# Mutating a nanobody against GABARAPL2

Our target was gamma-aminobutyric acid receptor-associated protein-like 2 (GABARAPL2).

Target sequence: MKWMFKEDHSLEHRCVESAKIRNKYPDRVPVIVEKVSGSQIVDIDKRKYLVPSDITVAQFMWIIRKRIQLPSEKAIFLFVDKTVPQSSLTMGQLYEKEKDEDGFLYVAYSGENTFGY

Starting nanobody, numbered sequentially like the target: QWQLVESGGGLVQAGGSLRLSCTASGFTFSDAFLGWYRQTAGNEREWVAFISDEGETDYADSVEGRFTISRDNAKNTVYLQMNSLKPEDTAVYYCAAYLDYPDSYIIDAYWGQGTPVTVSS

In silico complex, binder last:
Amino acid sequence: MKWMFKEDHSLEHRCVESAKIRNKYPDRVPVIVEKVSGSQIVDIDKRKYLVPSDITVAQFMWIIRKRIQLPSEKAIFLFVDKTVPQSSLTMGQLYEKEKDEDGFLYVAYSGENTFGY
Amino acid sequence: QWQLVESGGGLVQAGGSLRLSCTASGFTFSDAFLGWYRQTAGNEREWVAFISDEGETDYADSVEGRFTISRDNAKNTVYLQMNSLKPEDTAVYYCAAYLDYPDSYIIDAYWGQGTPVTVSS
């Protein structure tokens, strides 16, 4: 998947920014949220989040649903590194396990239960 | 200023029931996502239950089928009905509220002070 955040910012810039965020907000984790390319689901209007480390993946999915105003009958799926993360993990646990080399956690969302290409 | 106040904790025999309440002020309660957490001495806080602003619920495996989260937006209150209590449910219970404001990329998190629950065998 091509991440617009990585296209718009150099690796050096991303590393510096994630380090600043972690230092200033130790109870948050920096997360990038982007739509899977080709998915029919609505685009998110904001892709960078400082997420409380103690909410679960399931709880974060509901926050994303509200952000994109997704109707309750429409499905949404979250992917990290092309796999569906366990919904009971905290975002802090997921961050430590799956953070990118630049210090951000990258979360893709889709209306389909498959990682799109 | 925001506030979350838990109540309803106490001592109960195994197999018994308790209902926890958490009353909120200082933020738009109907927009908040709400959760219950618990913590035992020397351990990290453990997620228990969650309810979205639209009333969708989810539970930790250890409590599913025994605990029920609900909300009353008219009273700015979230509840945790705890049935079939076990000694391992003994903990301090915290309510939490999360808000995602449109003009911020920081998700706000608010915590109560906790209410102790002891389940004796």

Every structure and effect described here came from computation, and none was checked by experiment.

## E56K and S104E

We began with E56K in CDR2 and S104E in CDR3, and predicted affinity fell sharply. In the starting nanobody, Glu56 rested against the target's Trp62, while Ser104 only grazed the target's Lys46. The variant could not be placed reliably on the target, so we had no new contacts to inspect and could not blame either charge change alone.

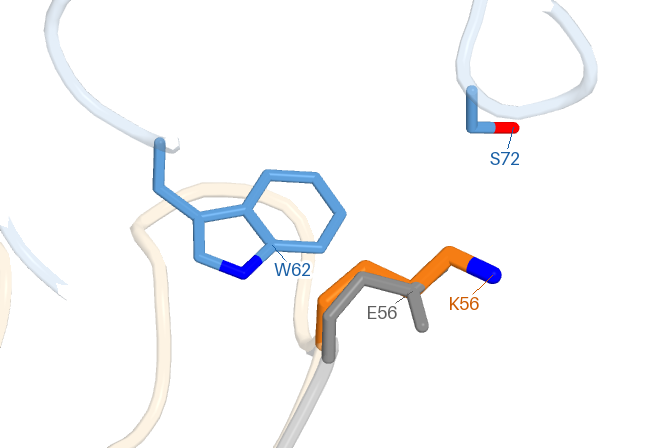
E56K near the target's Trp62 and Ser72, with the old side chain in gray, the new one in orange and target residues in blue. Throughout, dashed lines are the polar contacts of just the one model drawn; the text follows the consensus of the predictions, so the two can differ.

## E54N and I107Y

Pairing E54N with I107Y was computed to be strongly unfavorable. The binder's Glu54 had been peripheral, but its Ile107 nestled among the target's Val51, Pro52, Phe60 and Ile63, with backbone hydrogen bonds to Arg28 and Leu50. No dependable binding mode emerged for the variant. Tyrosine may have been too large and polar for that hydrophobic site, although the mutation was never isolated.

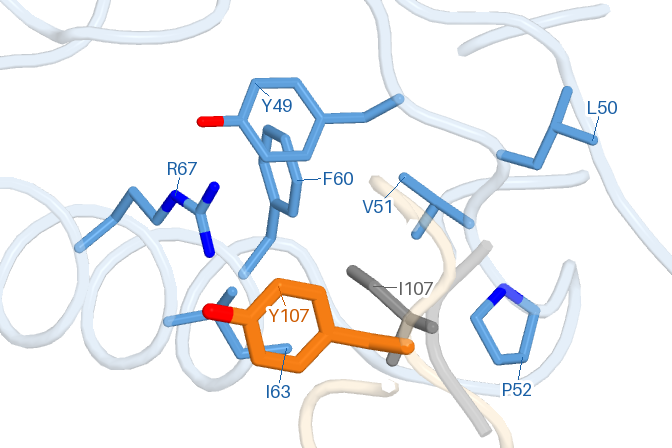
I107Y among the target's Tyr49, Leu50, Val51, Pro52, Phe60, Ile63 and Arg67.

## P102D

The single mutation P102D was expected to reduce affinity greatly. The backbone of Pro102, in CDR3, had hydrogen-bonded to the target's Arg67; with aspartate, the arrangement of the complex became uncertain. Proline restricts the backbone, and the loop as it then stood may have depended on that restraint.

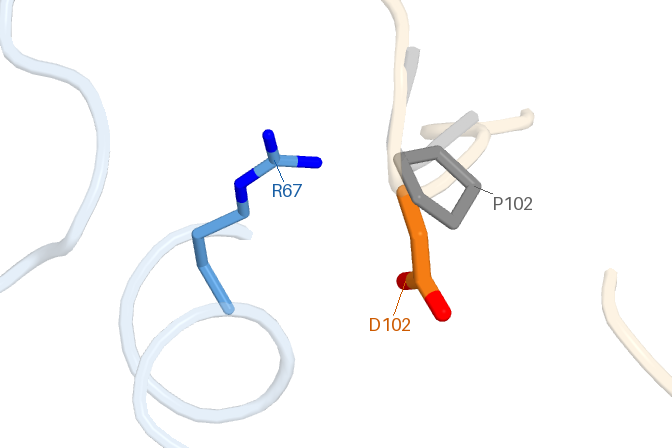
P102D beside the target's Arg67.

## P102Y

With P102Y at the same position, predicted affinity also fell, though less steeply. Again the nanobody's placement was uncertain, leaving the fate of the bond to the target's Arg67 unknown. Two very different replacements had both done worse, which suggested that losing proline was the trouble in this loop.

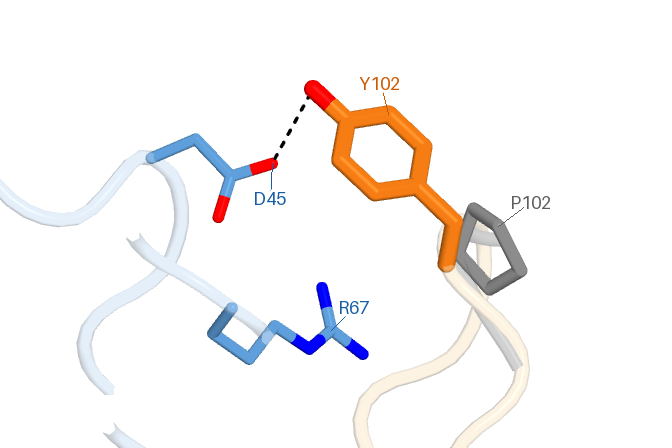
P102Y with the target's Asp45 and Arg67.

## Y105I and I107Y

Next came Y105I with I107Y, and a large drop in predicted affinity. The binder's Tyr105 had lain against the target's Lys48 and Leu50 and, like Ile107, paired its backbone with that of Leu50. The variant gave no trustworthy structure. Both variants carrying Tyr107 had now fared badly, which cast suspicion on it without proving the case. The starting design remained the incumbent.

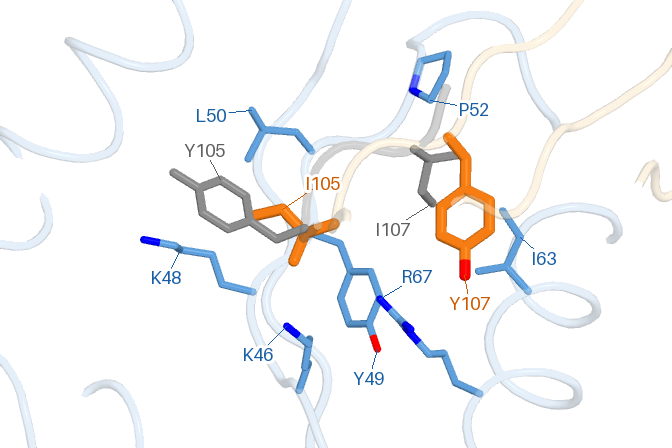
Y105I and I107Y with target residues including Lys48, Leu50, Pro52 and Ile63.

## F33Y and I106V

Together, F33Y and I106V left predicted affinity about the same. In CDR1, Tyr33 kept phenylalanine's contacts with the target's Trp62 and Ile63 but not with Lys66. In CDR3, the shorter Val106 still met the target's Leu50 but no longer reached Tyr25. These conservative mutations appeared to be tolerated, but neither was carried forward.

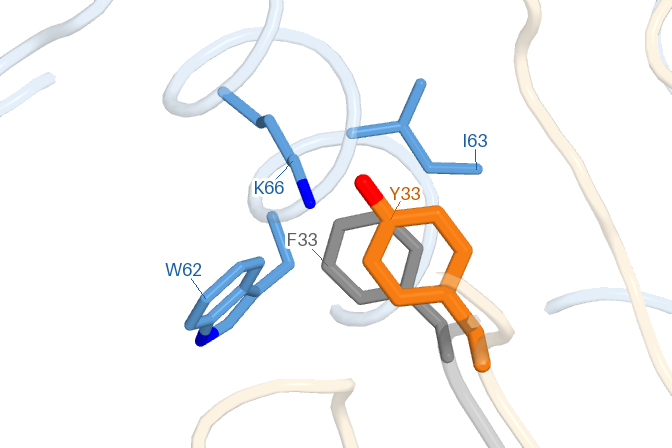
F33Y beside the target's Trp62, Ile63 and Lys66.

## E54D and Y105P

Predicted affinity rose sharply with E54D and Y105P, and this variant became the incumbent. Binder position 54 stayed peripheral, trading a glancing contact with the target's Ser72 for one with Lys66. Pro105 preserved what tyrosine had done, lying against the target's Lys48 and Leu50 and keeping the backbone bond to Leu50. Nearby, the backbone of the binder's Tyr101 gained a hydrogen bond to the target's Lys46.

Why so much change from such similar contacts? Proline may have held CDR3 in a shape suited to the target's strand, though we could not separate its contribution from that of E54D.

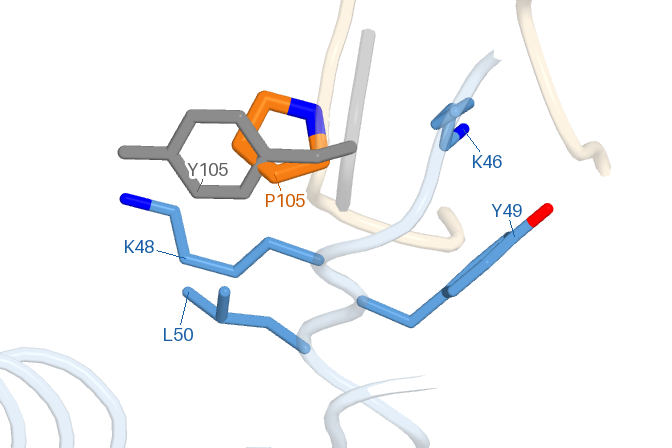
Y105P along the target's Lys46, Lys48, Tyr49 and Leu50.

## S52N and Y101P

Adding S52N and Y101P was computed to be favorable, and both joined the incumbent. In CDR2, Asn52 settled against the target's Trp62, which serine had hardly reached. In CDR3, Pro101 kept the backbone hydrogen bond to the target's Lys46 and added one to Arg67. Closer packing, a stiffer loop or both could have accounted for the gain.

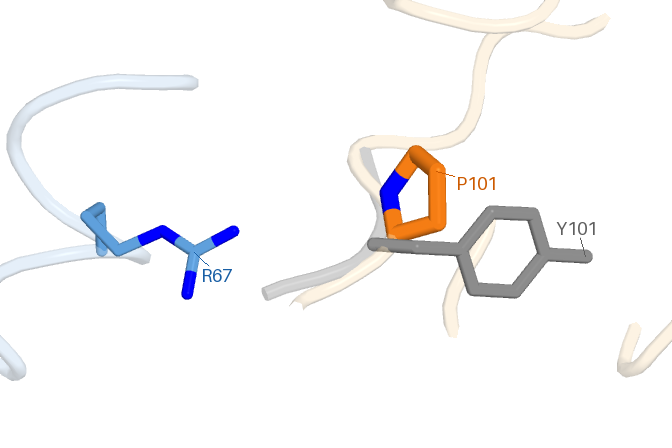
Y101P near the target's Arg67.

## I106V

On its own, I106V made no appreciable difference to predicted affinity. This time the binder's valine touched both Tyr25 and Leu50 of the target, just as isoleucine did, so the extra carbon seemed dispensable. The incumbent kept Ile106.

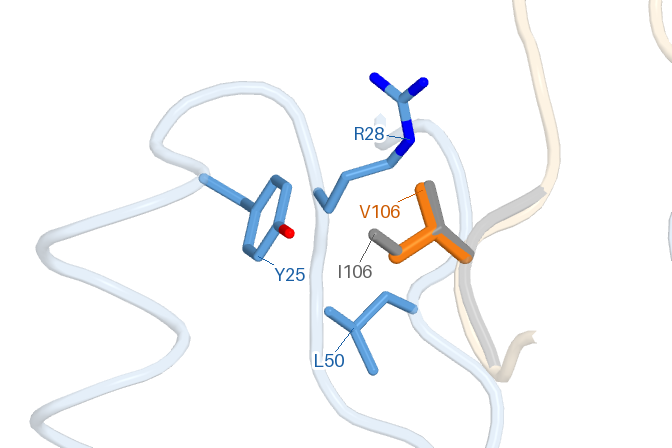
I106V with the target's Tyr25, Arg28 and Leu50.

## T57M

The CDR2 mutation T57M was computed to be essentially neutral. Threonine and methionine each only brushed the target's Trp62, so the longer, more hydrophobic side chain apparently found little to engage. Thr57 stayed.

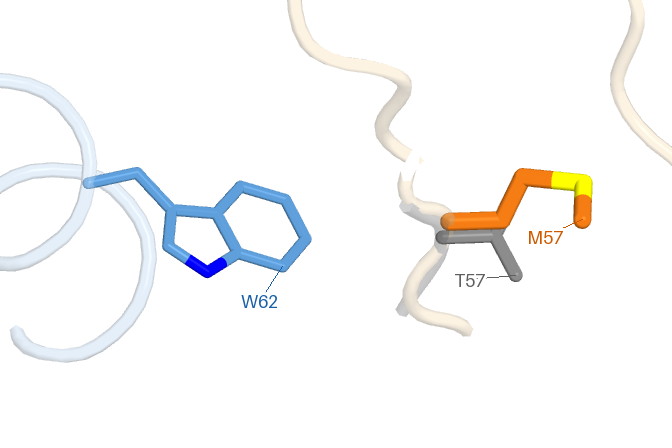
T57M near the target's Trp62.

## P102D alongside Pro101 and Pro105

Then P102D came up again, and this time predicted affinity rose. In the incumbent, Pro102 made only faint contact with the target's Arg67. Aspartate formed a salt bridge with that arginine, and the backbone of the binder's Asp100 gained a hydrogen bond to it. The mutation was carried forward.

Recall that this same mutation had been strongly unfavorable in the starting design. Perhaps the prolines now at 101 and 105 supplied the loop's rigidity, freeing position 102 to offer a complementary charge. Whatever the cause, its predicted effect depended on the surrounding sequence.

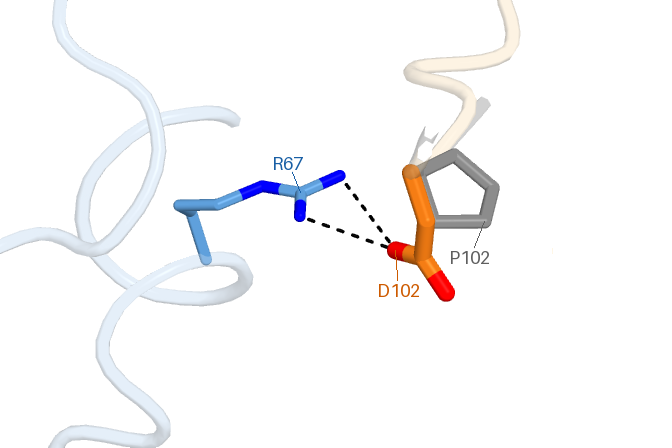
P102D next to the target's Arg67.

## F33W

Enlarging the CDR1 aromatic with F33W was expected to reduce affinity. Phe33 had fitted against the target's Trp62, Ile63 and Lys66, whereas tryptophan retained only Ile63. The binder's Asp31 also lost its backbone hydrogen bond to Lys66. Tyrosine had seemed acceptable here, so the fused rings may simply have been too bulky to sit against this helix.

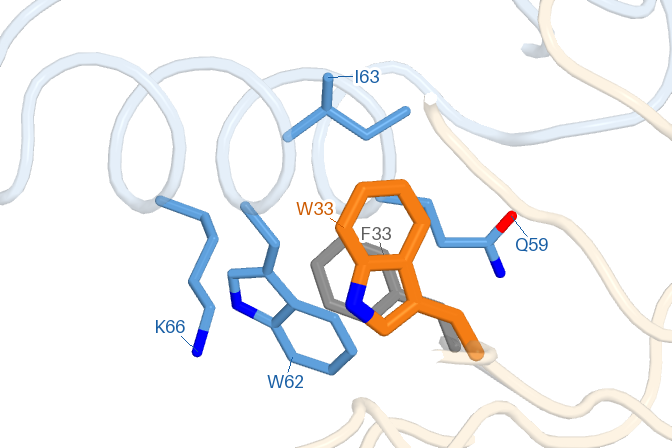
F33W with the target's Gln59, Trp62, Ile63 and Lys66.

## D53W and E56I

Predicted affinity fell when D53W was combined with E56I in CDR2. The binder's Asp53 had formed a salt bridge with the target's Lys66. Tryptophan lay against both Lys66 and Trp62 but could not supply that negative charge. The binder's Ile56 made fuller contact with Trp62 than glutamate had, while its Asp58 lost contact there. The added hydrophobic surface apparently did not repay these losses.

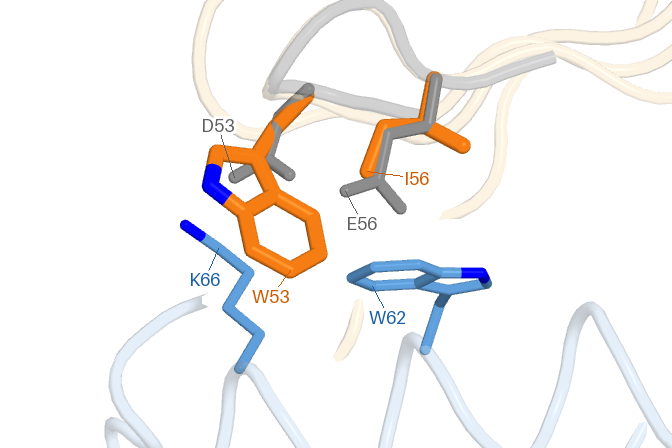
D53W and E56I beside the target's Trp62 and Lys66.

## D53W and D58Y

D53W with a different partner, D58Y, was likewise computed to be unfavorable. The binder's Tyr58 kept aspartate's contact with the target's Trp62 and also reached Ala58, but the salt bridge to Lys66 was gone again. That shared loss was the simplest explanation for both variants, although D53W never appeared alone.

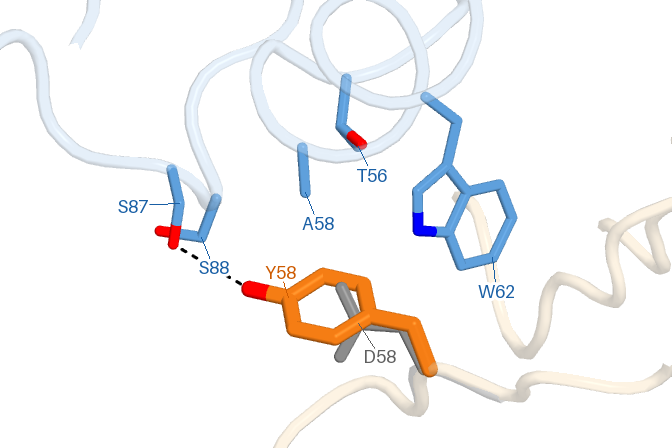
D58Y with the target's Thr56, Ala58, Trp62, Ser87 and Ser88.

## N52S and P105E

With N52S and P105E, predicted affinity fell. Returning to serine loosened the binder's contact with the target's Trp62; the binder's Asp58 also left that ring, while its Glu56 moved against it. Glu105 gained a salt bridge to the target's Lys48 and kept the backbone bond to Leu50, but no longer packed against that leucine. Notice that a new salt bridge did not guarantee a gain: lost packing or rigidity may have outweighed it.

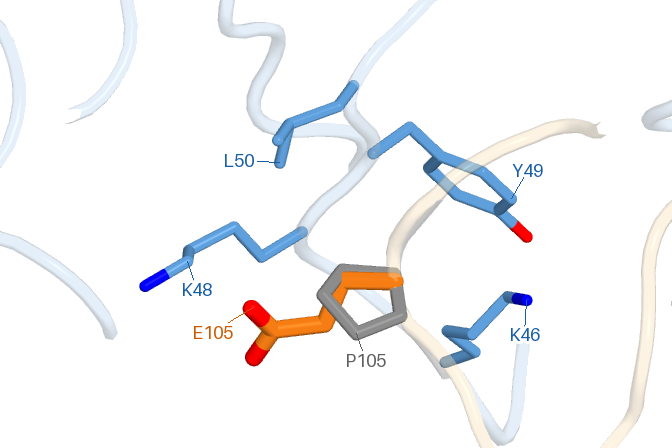
P105E along the target's Lys46, Lys48, Tyr49 and Leu50.

## D108P

Another CDR3 proline, D108P, was expected to reduce affinity greatly. Aspartate and proline alike only skimmed the target's Arg28, so the local contact explained little. Farther along the loop, the binder's Asp100 lost its salt bridge to the target's Lys46, its contact with Ile63 and its backbone bond to Arg67. There were gains too: binder Pro101 met target Tyr49, and the backbones of binder Asp102 and Asp103 bonded to target Arg67 and Lys46, respectively. Proline here seemed to have forced a less suitable loop shape, and the incumbent stood.

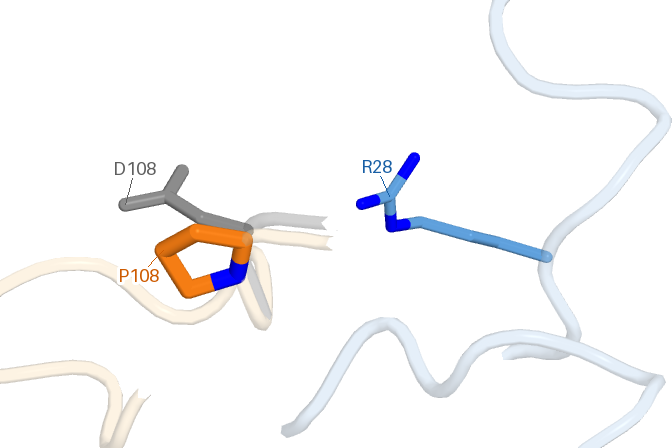
D108P near the target's Arg28.

## S52N, E54D, Y101P, P102D and Y105P together

The best design overall carried these five mutations. Its predicted affinity was far above that of the start, and its interface was modelled with confidence.

Final sequence: QWQLVESGGGLVQAGGSLRLSCTASGFTFSDAFLGWYRQTAGNEREWVAFINDDGETDYADSVEGRFTISRDNAKNTVYLQMNSLKPEDTAVYYCAAYLDPDDSPIIDAYWGQGTPVTVSS

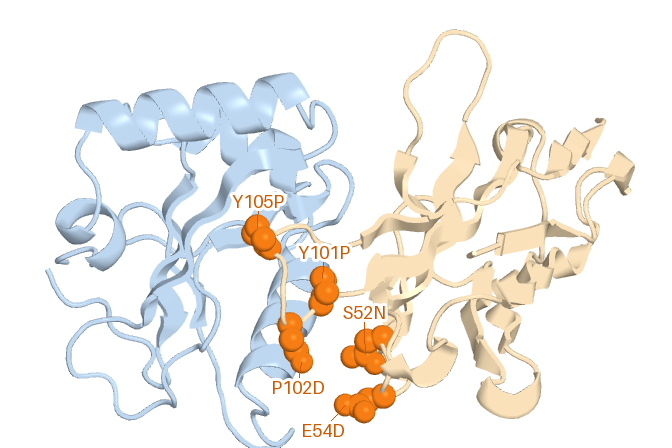
The final complex, with the target in pale blue, the binder in pale orange and side chains that differ from the start as orange spheres.

So what did this target want from a binder? The predictions favored a CDR3 that paired its backbone with the target's Leu50 through Pro105 and Ile107. Isoleucine suited the hydrophobic site at 107, while either isoleucine or valine served at 106. With prolines at binder positions 101 and 105, they favored acidic side chains at 100 and 102, facing the basic patch of the target's Lys46 and Arg67.

Along the target's helix, they favored a single aromatic ring at binder position 33, the binder's Phe50, Asn52 and Asp58 around the target's Trp62, and Asp53 opposite the target's Lys66. The binder's Tyr37, Trp47, Tyr98 and Trp111 covered the target from Pro52 to Thr56, although none was varied.

The predictions argued against tryptophan at binder position 33, proline at 108 and, less directly, tyrosine at 107 or trading the charge at 53 for bulk. They also warned against replacing Pro102 in the original loop: aspartate was favored there only in the later background, with the neighboring prolines in place.